# Mutating a minibinder against a YbaK domain protein

The target is a YbaK/proline--tRNA ligase associated domain protein from Lactobacillaceae.

Target sequence: MTLSAYEEAIDFLQQNAIPYNEVKHEAVWTMAEANQLDLPNDVVIKNLFLKKRKTNEFFLCIVVGQKKVDFKTLAPQLQLSRSKLGFANEMDLADVLGLKPGFVTPLGLPHDEQNQVTVLLDKELQKVDSIGIHPNSNTATVFVTYEDLLKIIKYSHHQMMIVDLD

Starting binder: MTEEELQEEAHKAFAILYKKAQGSPPPEGLAKAKRTKEEIAILFKYYALYKKAEGNPAKEDEVLFDFEEEFPQYLVI

This is the structural model for those sequences.
Amino acid sequence: MTLSAYEEAIDFLQQNAIPYNEVKHEAVWTMAEANQLDLPNDVVIKNLFLKKRKTNEFFLCIVVGQKKVDFKTLAPQLQLSRSKLGFANEMDLADVLGLKPGFVTPLGLPHDEQNQVTVLLDKELQKVDSIGIHPNSNTATVFVTYEDLLKIIKYSHHQMMIVDLD
Amino acid sequence: MTEEELQEEAHKAFAILYKKAQGSPPPEGLAKAKRTKEEIAILFKYYALYKKAEGNPAKEDEVLFDFEEEFPQYLVI
Repeated sequence: MTLSAYEEAIDFLQQNAIPYNEVKHEAVWTMAEANQLDLPNDVVIKNLFLKKRKTNEFFLCIVVGQKKVDFKTLAPQLQLSRSKLGFANEMDLADVLGLKPGFVTPLGLPHDEQNQVTVLLDKELQKVDSIGIHPNSNTATVFVTYEDLLKIIKYSHHQMMIVDLD
Repeated sequence: MTEEELQEEAHKAFAILYKKAQGSPPPEGLAKAKRTKEEIAILFKYYALYKKAEGNPAKEDEVLFDFEEEFPQYLVI
């Protein structure tokens, strides 16, 4: 019997002794649906799975959700022109992170055994007391500290960098 | 136009734009999600821009790139 994607995410947290709080809820597909939830932390976090176009280089951008990500601002920080940065597609998401659209989360990083993903951390995340991420399911949210988010990235053997999205 | 009809047209626009940007249809939960007035406006804007660009791959890519930047479908709590 194989573990579900949810069970794999929880096992990763437990095996690495990463503390978390979990809240279960109805499925969340949109910002509007997420904003209707009565969760202990009302700061919305969004995850963008990006691709250096025509390559197998990927980025997972973790953003304080009240700001719009401007690729004209982001791409130069990656030493790319805007035209070289795009969104990864559903096939990329499944192959690299083992995830489906609407389920993007840093807890998919352990699936990327080839370490093709660099994590881009919104510098404003450092100010968030509790960071909500999906445990590979859009019917639950786990809350971790910023420092424990960094552990998730490090223990999954991925590089990270802080980006300025203001 | 009723609210239900407006939602249906928004869902159609989203499905077309999503498939062109992502290469596959959206999952049902995302495809059928209730859209706000702001989201509907964005969907109709980019659907119109996409139809104007249709047949020109470079312009199609530009429109879809701008659409995904303004309407990211990977929003999570």

All structures and binding effects here are model predictions, so experiments could show something different.

## 1. F65H

F65H, in the binder's fourth helix, gives a predicted gain. Phenylalanine rests against target F71 and R82. Histidine keeps R82, trades F71 for target R53, and hydrogen-bonds to the backbone of target L85. A ring with polar nitrogens probably suits this partly polar site better. This variant becomes the current lead.

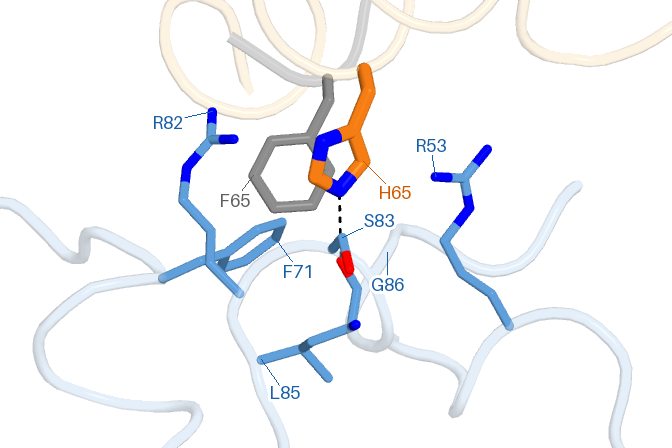
F65H, with the old side chain gray, the new one orange, and target residues including R53, F71, R82 and L85 blue. Here and below, any dashes link polar atoms that lie close in one sampled model; some don't hold up in repeat predictions, and the text doesn't count them.

## 2. V76N

With V76N in the binder's C-terminal tail, the variant ranks lower. Valine touches target M31 and K46, whereas asparagine hydrogen-bonds to target N47 and the backbones of F103 and V104. These bonds may not repay the cost of taking an amide out of water. Valine stays.

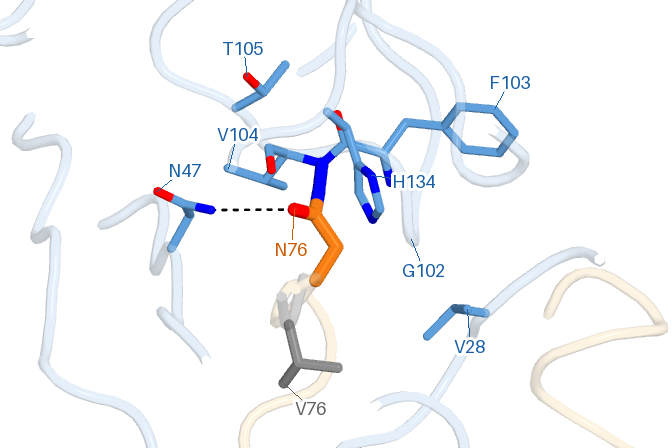
V76N near target N47, F103, V104 and H134.

## 3. G29L

G29L, in the binder's second helix, brings a large predicted loss. Glycine only grazes target W29, and the variant cannot be placed reliably on the target. Leucine may disturb the local fit, but there are no dependable contacts to show how. The mutation is dropped.

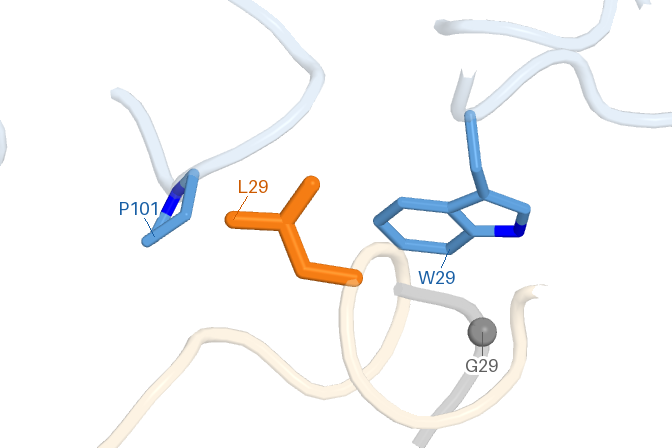
G29L laid onto the earlier design's pose, beside target W29 and P101.

## 4. E69N

The fourth-helix mutation E69N ranks far lower. Despite lying near the negative target D70, glutamate forms a salt bridge with target R82, touches target F71 and hydrogen-bonds to its backbone. The variant has no reliable binding geometry; plausibly, the shorter, neutral asparagine cannot replace those interactions. Glutamate is kept.

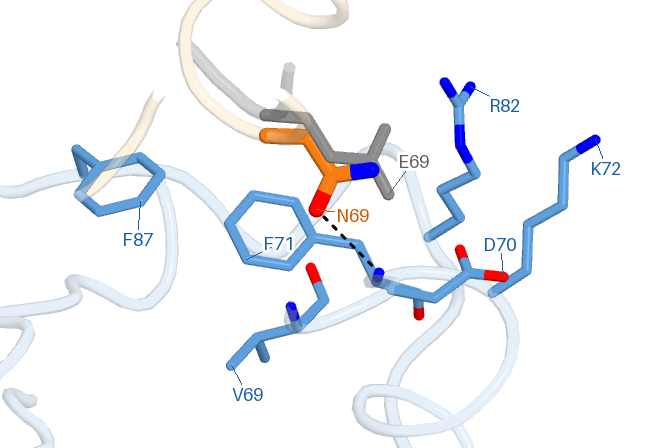
E69N with target D70, F71 and R82.

## 5. Q73N

Q73N shortens another fourth-helix side chain, and the variant ranks higher. Both amides make only glancing contact with target F87, so the contacts do not explain the difference. The current lead now carries F65H and Q73N.

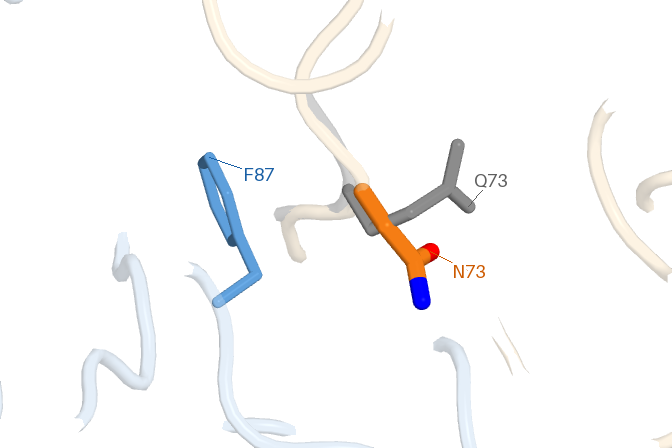
Q73N beside target F87.

## 6. A33S

A33S, in a binder loop, is a predicted loss. Alanine skims target T30 and E33, and serine adds only a faint contact with target W29. The hydroxyl gains no hydrogen bond to the target, though the cause of the loss is unclear. Alanine remains.

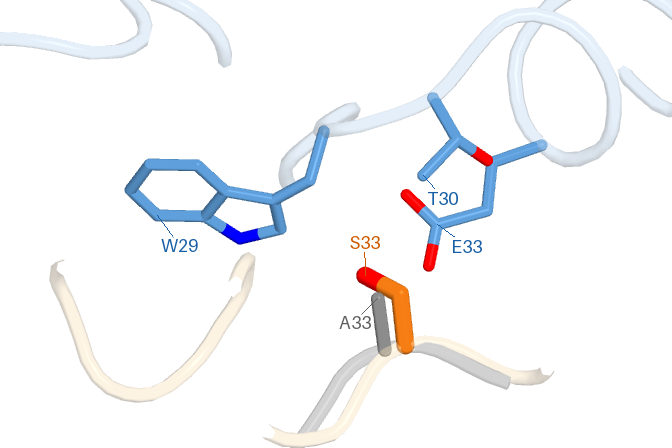
A33S near target W29, T30 and E33.

## 7. R35Y

The nearby loop mutation R35Y ranks lower than the current lead. Arginine brushes target T30, while tyrosine finds no consistent partner on the target. So marginal a contact hardly accounts for the result, and the mutation is set aside.

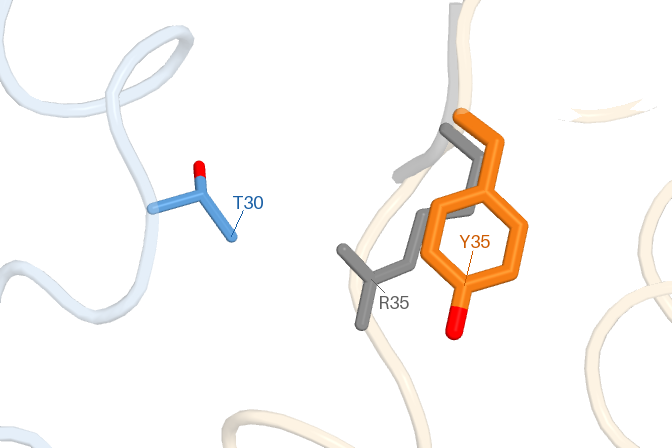
R35Y beside target T30.

## 8. P72F

P72F, in the binder's fourth helix, produces a large predicted gain. Both residues lie against target F87, but the binder shifts on the target. Binder H65 now touches target F71, and binder N73 hydrogen-bonds to target K46 through both backbone and side chain. Binder Q22 loses its bond to the backbone of target E90.

Phenylalanine offers a broad aromatic surface, and removing proline restores a backbone NH that a helix can use. Either could favor the new arrangement. P72F joins F65H and Q73N in the current lead.

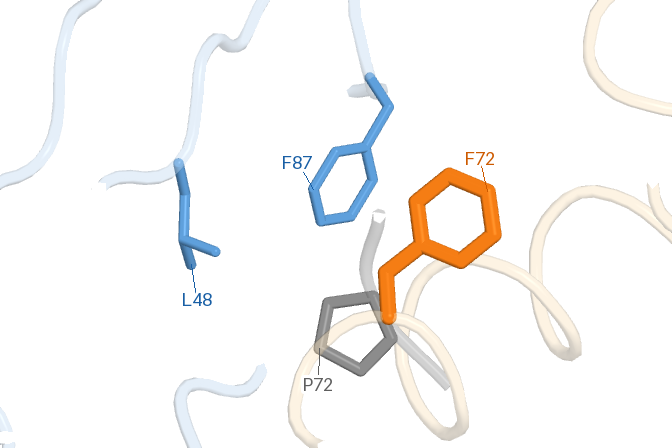
P72F with target L48 and F87.

## 9. V76A

Trimming the tail with V76A leaves the ranking about the same. In the shifted complex, valine lies along target V28, W29, T30 and M31, sharing a backbone hydrogen bond with W29. Alanine keeps that bond and the W29 and T30 contacts, which may be enough. The current lead retains valine.

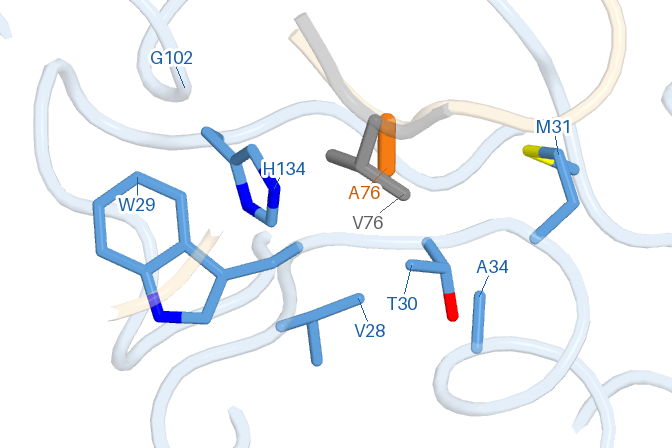
V76A alongside target V28, W29, T30 and M31.

## 10. V76W

Enlarging the same residue with V76W makes no appreciable predicted difference. Tryptophan preserves the backbone bond to target W29, reaches further target residues including H25, L37 and H134, and hydrogen-bonds to the backbone of target I45. Since alanine, valine and tryptophan rank alike, the shared backbone bond may matter more than size. Valine again stays.

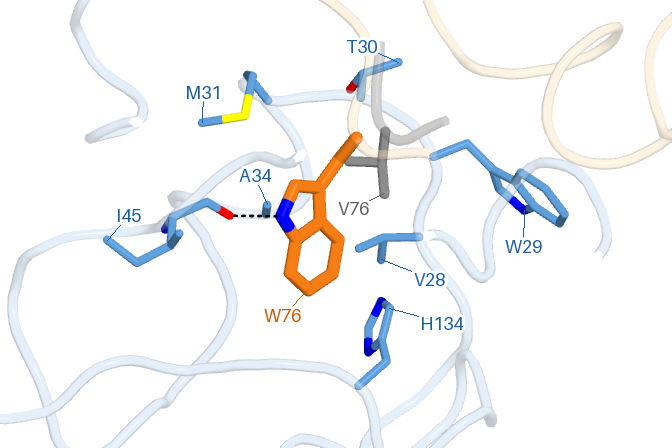
V76W among target W29, M31, A34, I45 and H134.

## 11. F72L

F72L, back in the fourth helix, gives a predicted loss. Leucine still meets target F87, as phenylalanine does, but its branched side chain probably matches that ring less well. Merely avoiding proline seems insufficient, and phenylalanine is retained.

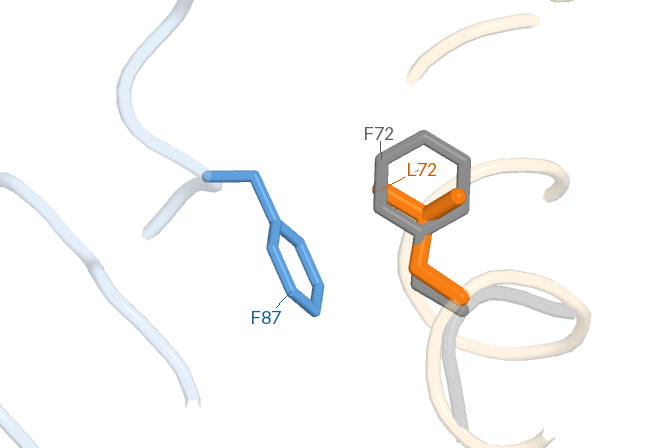
F72L beside target F87.

## 12. E69L

The E69L variant ranks about level with the current lead. Leucine gives up glutamate's salt bridge and hydrogen bond, but escapes the like charge of target D70 and nestles against target F71, R82 and F87. Along the same helix, binder H65 exchanges target F71 and R82 for S83.

Nonpolar contact appears to compensate for the lost polar bonds, something asparagine is poorly equipped to do. The mutation is not carried forward.

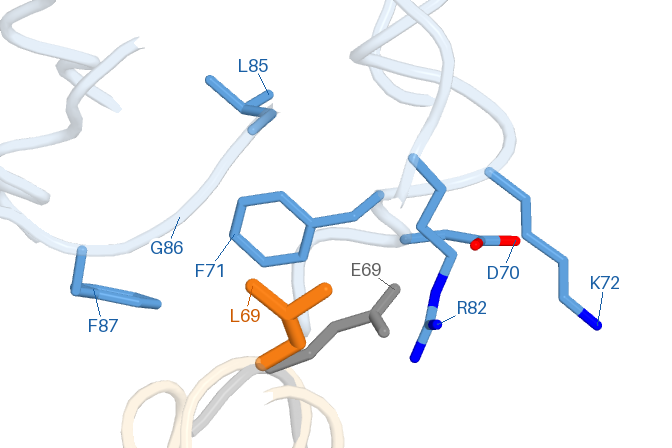
E69L with target D70, F71, R82 and F87.

## 13. G29F

G29F puts a ring on the second helix and ranks lower. Phenylalanine contacts target W29 more fully than glycine does, and binder E38 and Y74 gain polar bonds to target K68. However, binder P27 loses target W29, and binder V76 loses target V28. Together with G29L, this suggests that bulk here upsets the surrounding fit. Glycine stays.

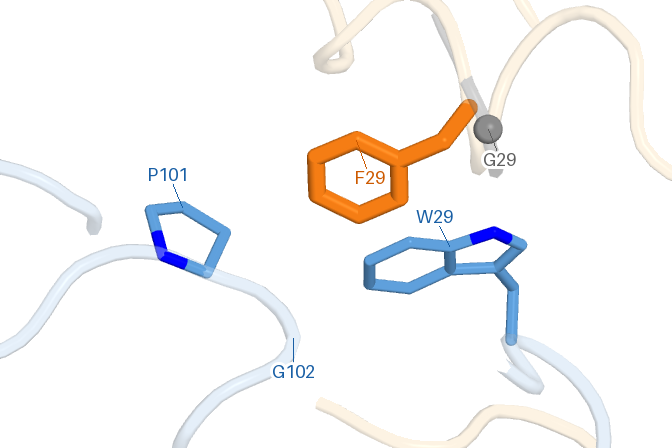
G29F near target W29, P101 and G102.

## 14. I77Q

At the binder's last residue, I77Q is predicted to be roughly neutral. Isoleucine touches target F87 and shares a backbone hydrogen bond with target G102. Glutamine keeps both, adding contacts with target L48 and V104 and bonds to the backbones of target F49 and F103. Burying a polar group may offset these additions. The current lead is unchanged.

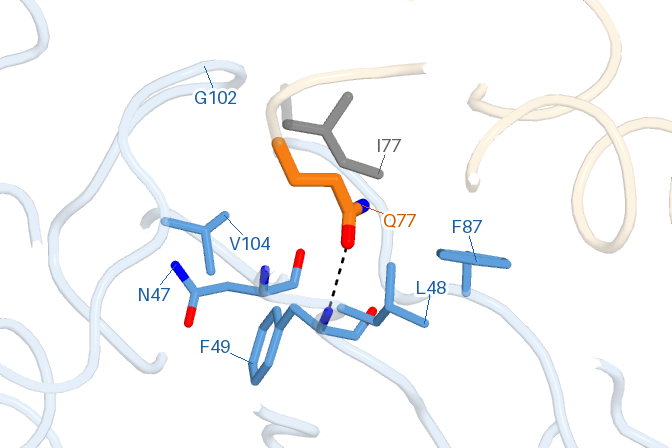
I77Q among target L48, F49, F87, G102 and V104.

## 15. L30K

L30K adds a charge to the second helix with little change in rank. Lysine leans on target W29 as leucine does, probably through the hydrocarbon part of its side chain. In the binder's tail, I77 gains target V104 while V76 loses target M31. Leucine is kept.

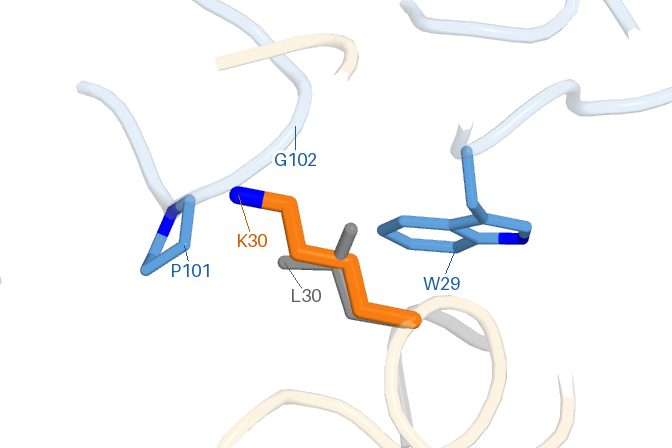
L30K beside target W29, P101 and G102.

## 16. Q22G

Q22G removes a side chain from the first helix, and the ranking holds about steady. Glutamine hydrogen-bonds to the backbone of target A88 and rests on target N89, while glycine scarcely reaches N89. Those interactions therefore seem to contribute little overall. The current lead stands.

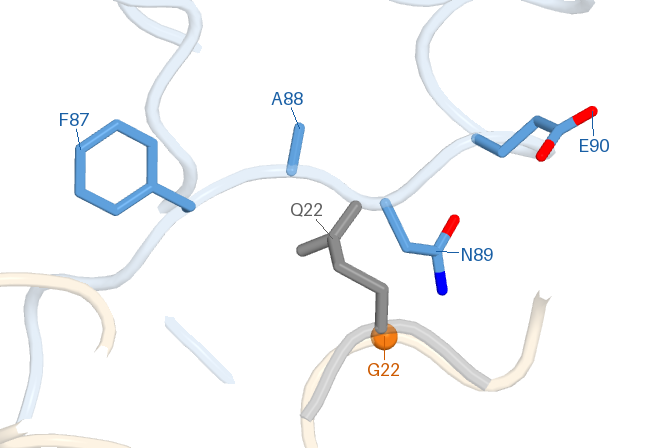
Q22G near target A88, N89 and E90.

## 17. F72V

With F72V in the fourth helix, the variant ranks lower. Valine still touches target F87, but binder N73 loses its backbone bond to target K46 and its contact with target V69. Binder Q22 also loses its bond to target A88. Smaller and less suited to a helix, valine may support the local geometry poorly. Phenylalanine remains.

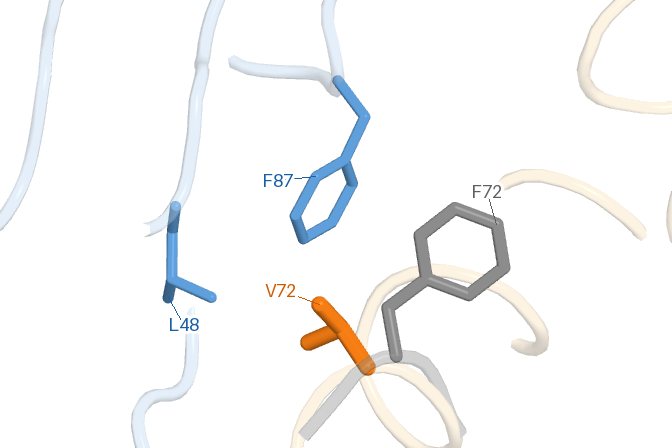
F72V with target L48 and F87.

## 18. L30W

L30W, in the second helix, yields no clear predicted gain or loss. Tryptophan keeps leucine's contact with target W29, hydrogen-bonds to its backbone and extends to target P101 and G102. Meanwhile, binder Q22 loses its bond to target A88. The larger footprint brings no evident advantage, so leucine stays.

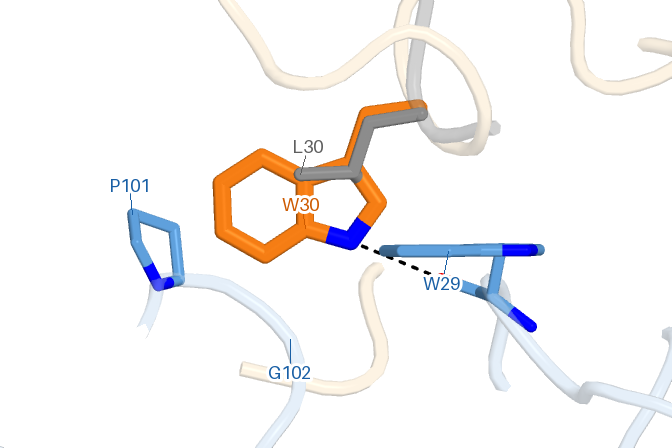
L30W against target W29, P101 and G102.

## The final design

The best design combines F65H, Q73N and P72F. It ranks far higher than the starting binder, and its interface is predicted with confidence.

Final sequence: MTEEELQEEAHKAFAILYKKAQGSPPPEGLAKAKRTKEEIAILFKYYALYKKAEGNPAKEDEVLHDFEEEFFNYLVI

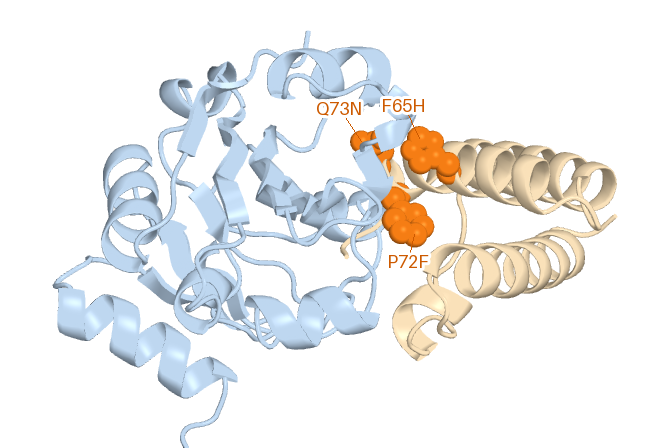
The final complex, with the target pale blue, the binder pale orange, and the side chains changed by F65H, P72F and Q73N as orange spheres.

## What this target wants from a binder

The predictions favor an interface built on the binder's fourth helix. Position 72 does best with aromatic phenylalanine against target F87, ahead of proline, leucine and valine. Position 65 favors histidine, a polar ring that can bond to the backbone of target L85. Position 73 favors asparagine over glutamine, and in the final model it bonds to target K46 and V69. Position 69 accepts either glutamate, pairing with target R82, or leucine, making nonpolar contacts, but fares badly with asparagine.

Near target W29, the predictions favor glycine at binder position 29 over the bulkier leucine and phenylalanine, while position 30 accepts leucine, lysine or tryptophan. The binder's tail forms backbone bonds to target W29 and G102 and tolerates nonpolar side chains of very different sizes at position 76. Asparagine there ranks lower, though it is tested only before the binder shifts. The loop mutations A33S and R35Y are also best avoided. Extra contacts at binder positions 30, 76 and 77 bring no predicted gain, so a larger interface alone is a poor guide to a better design.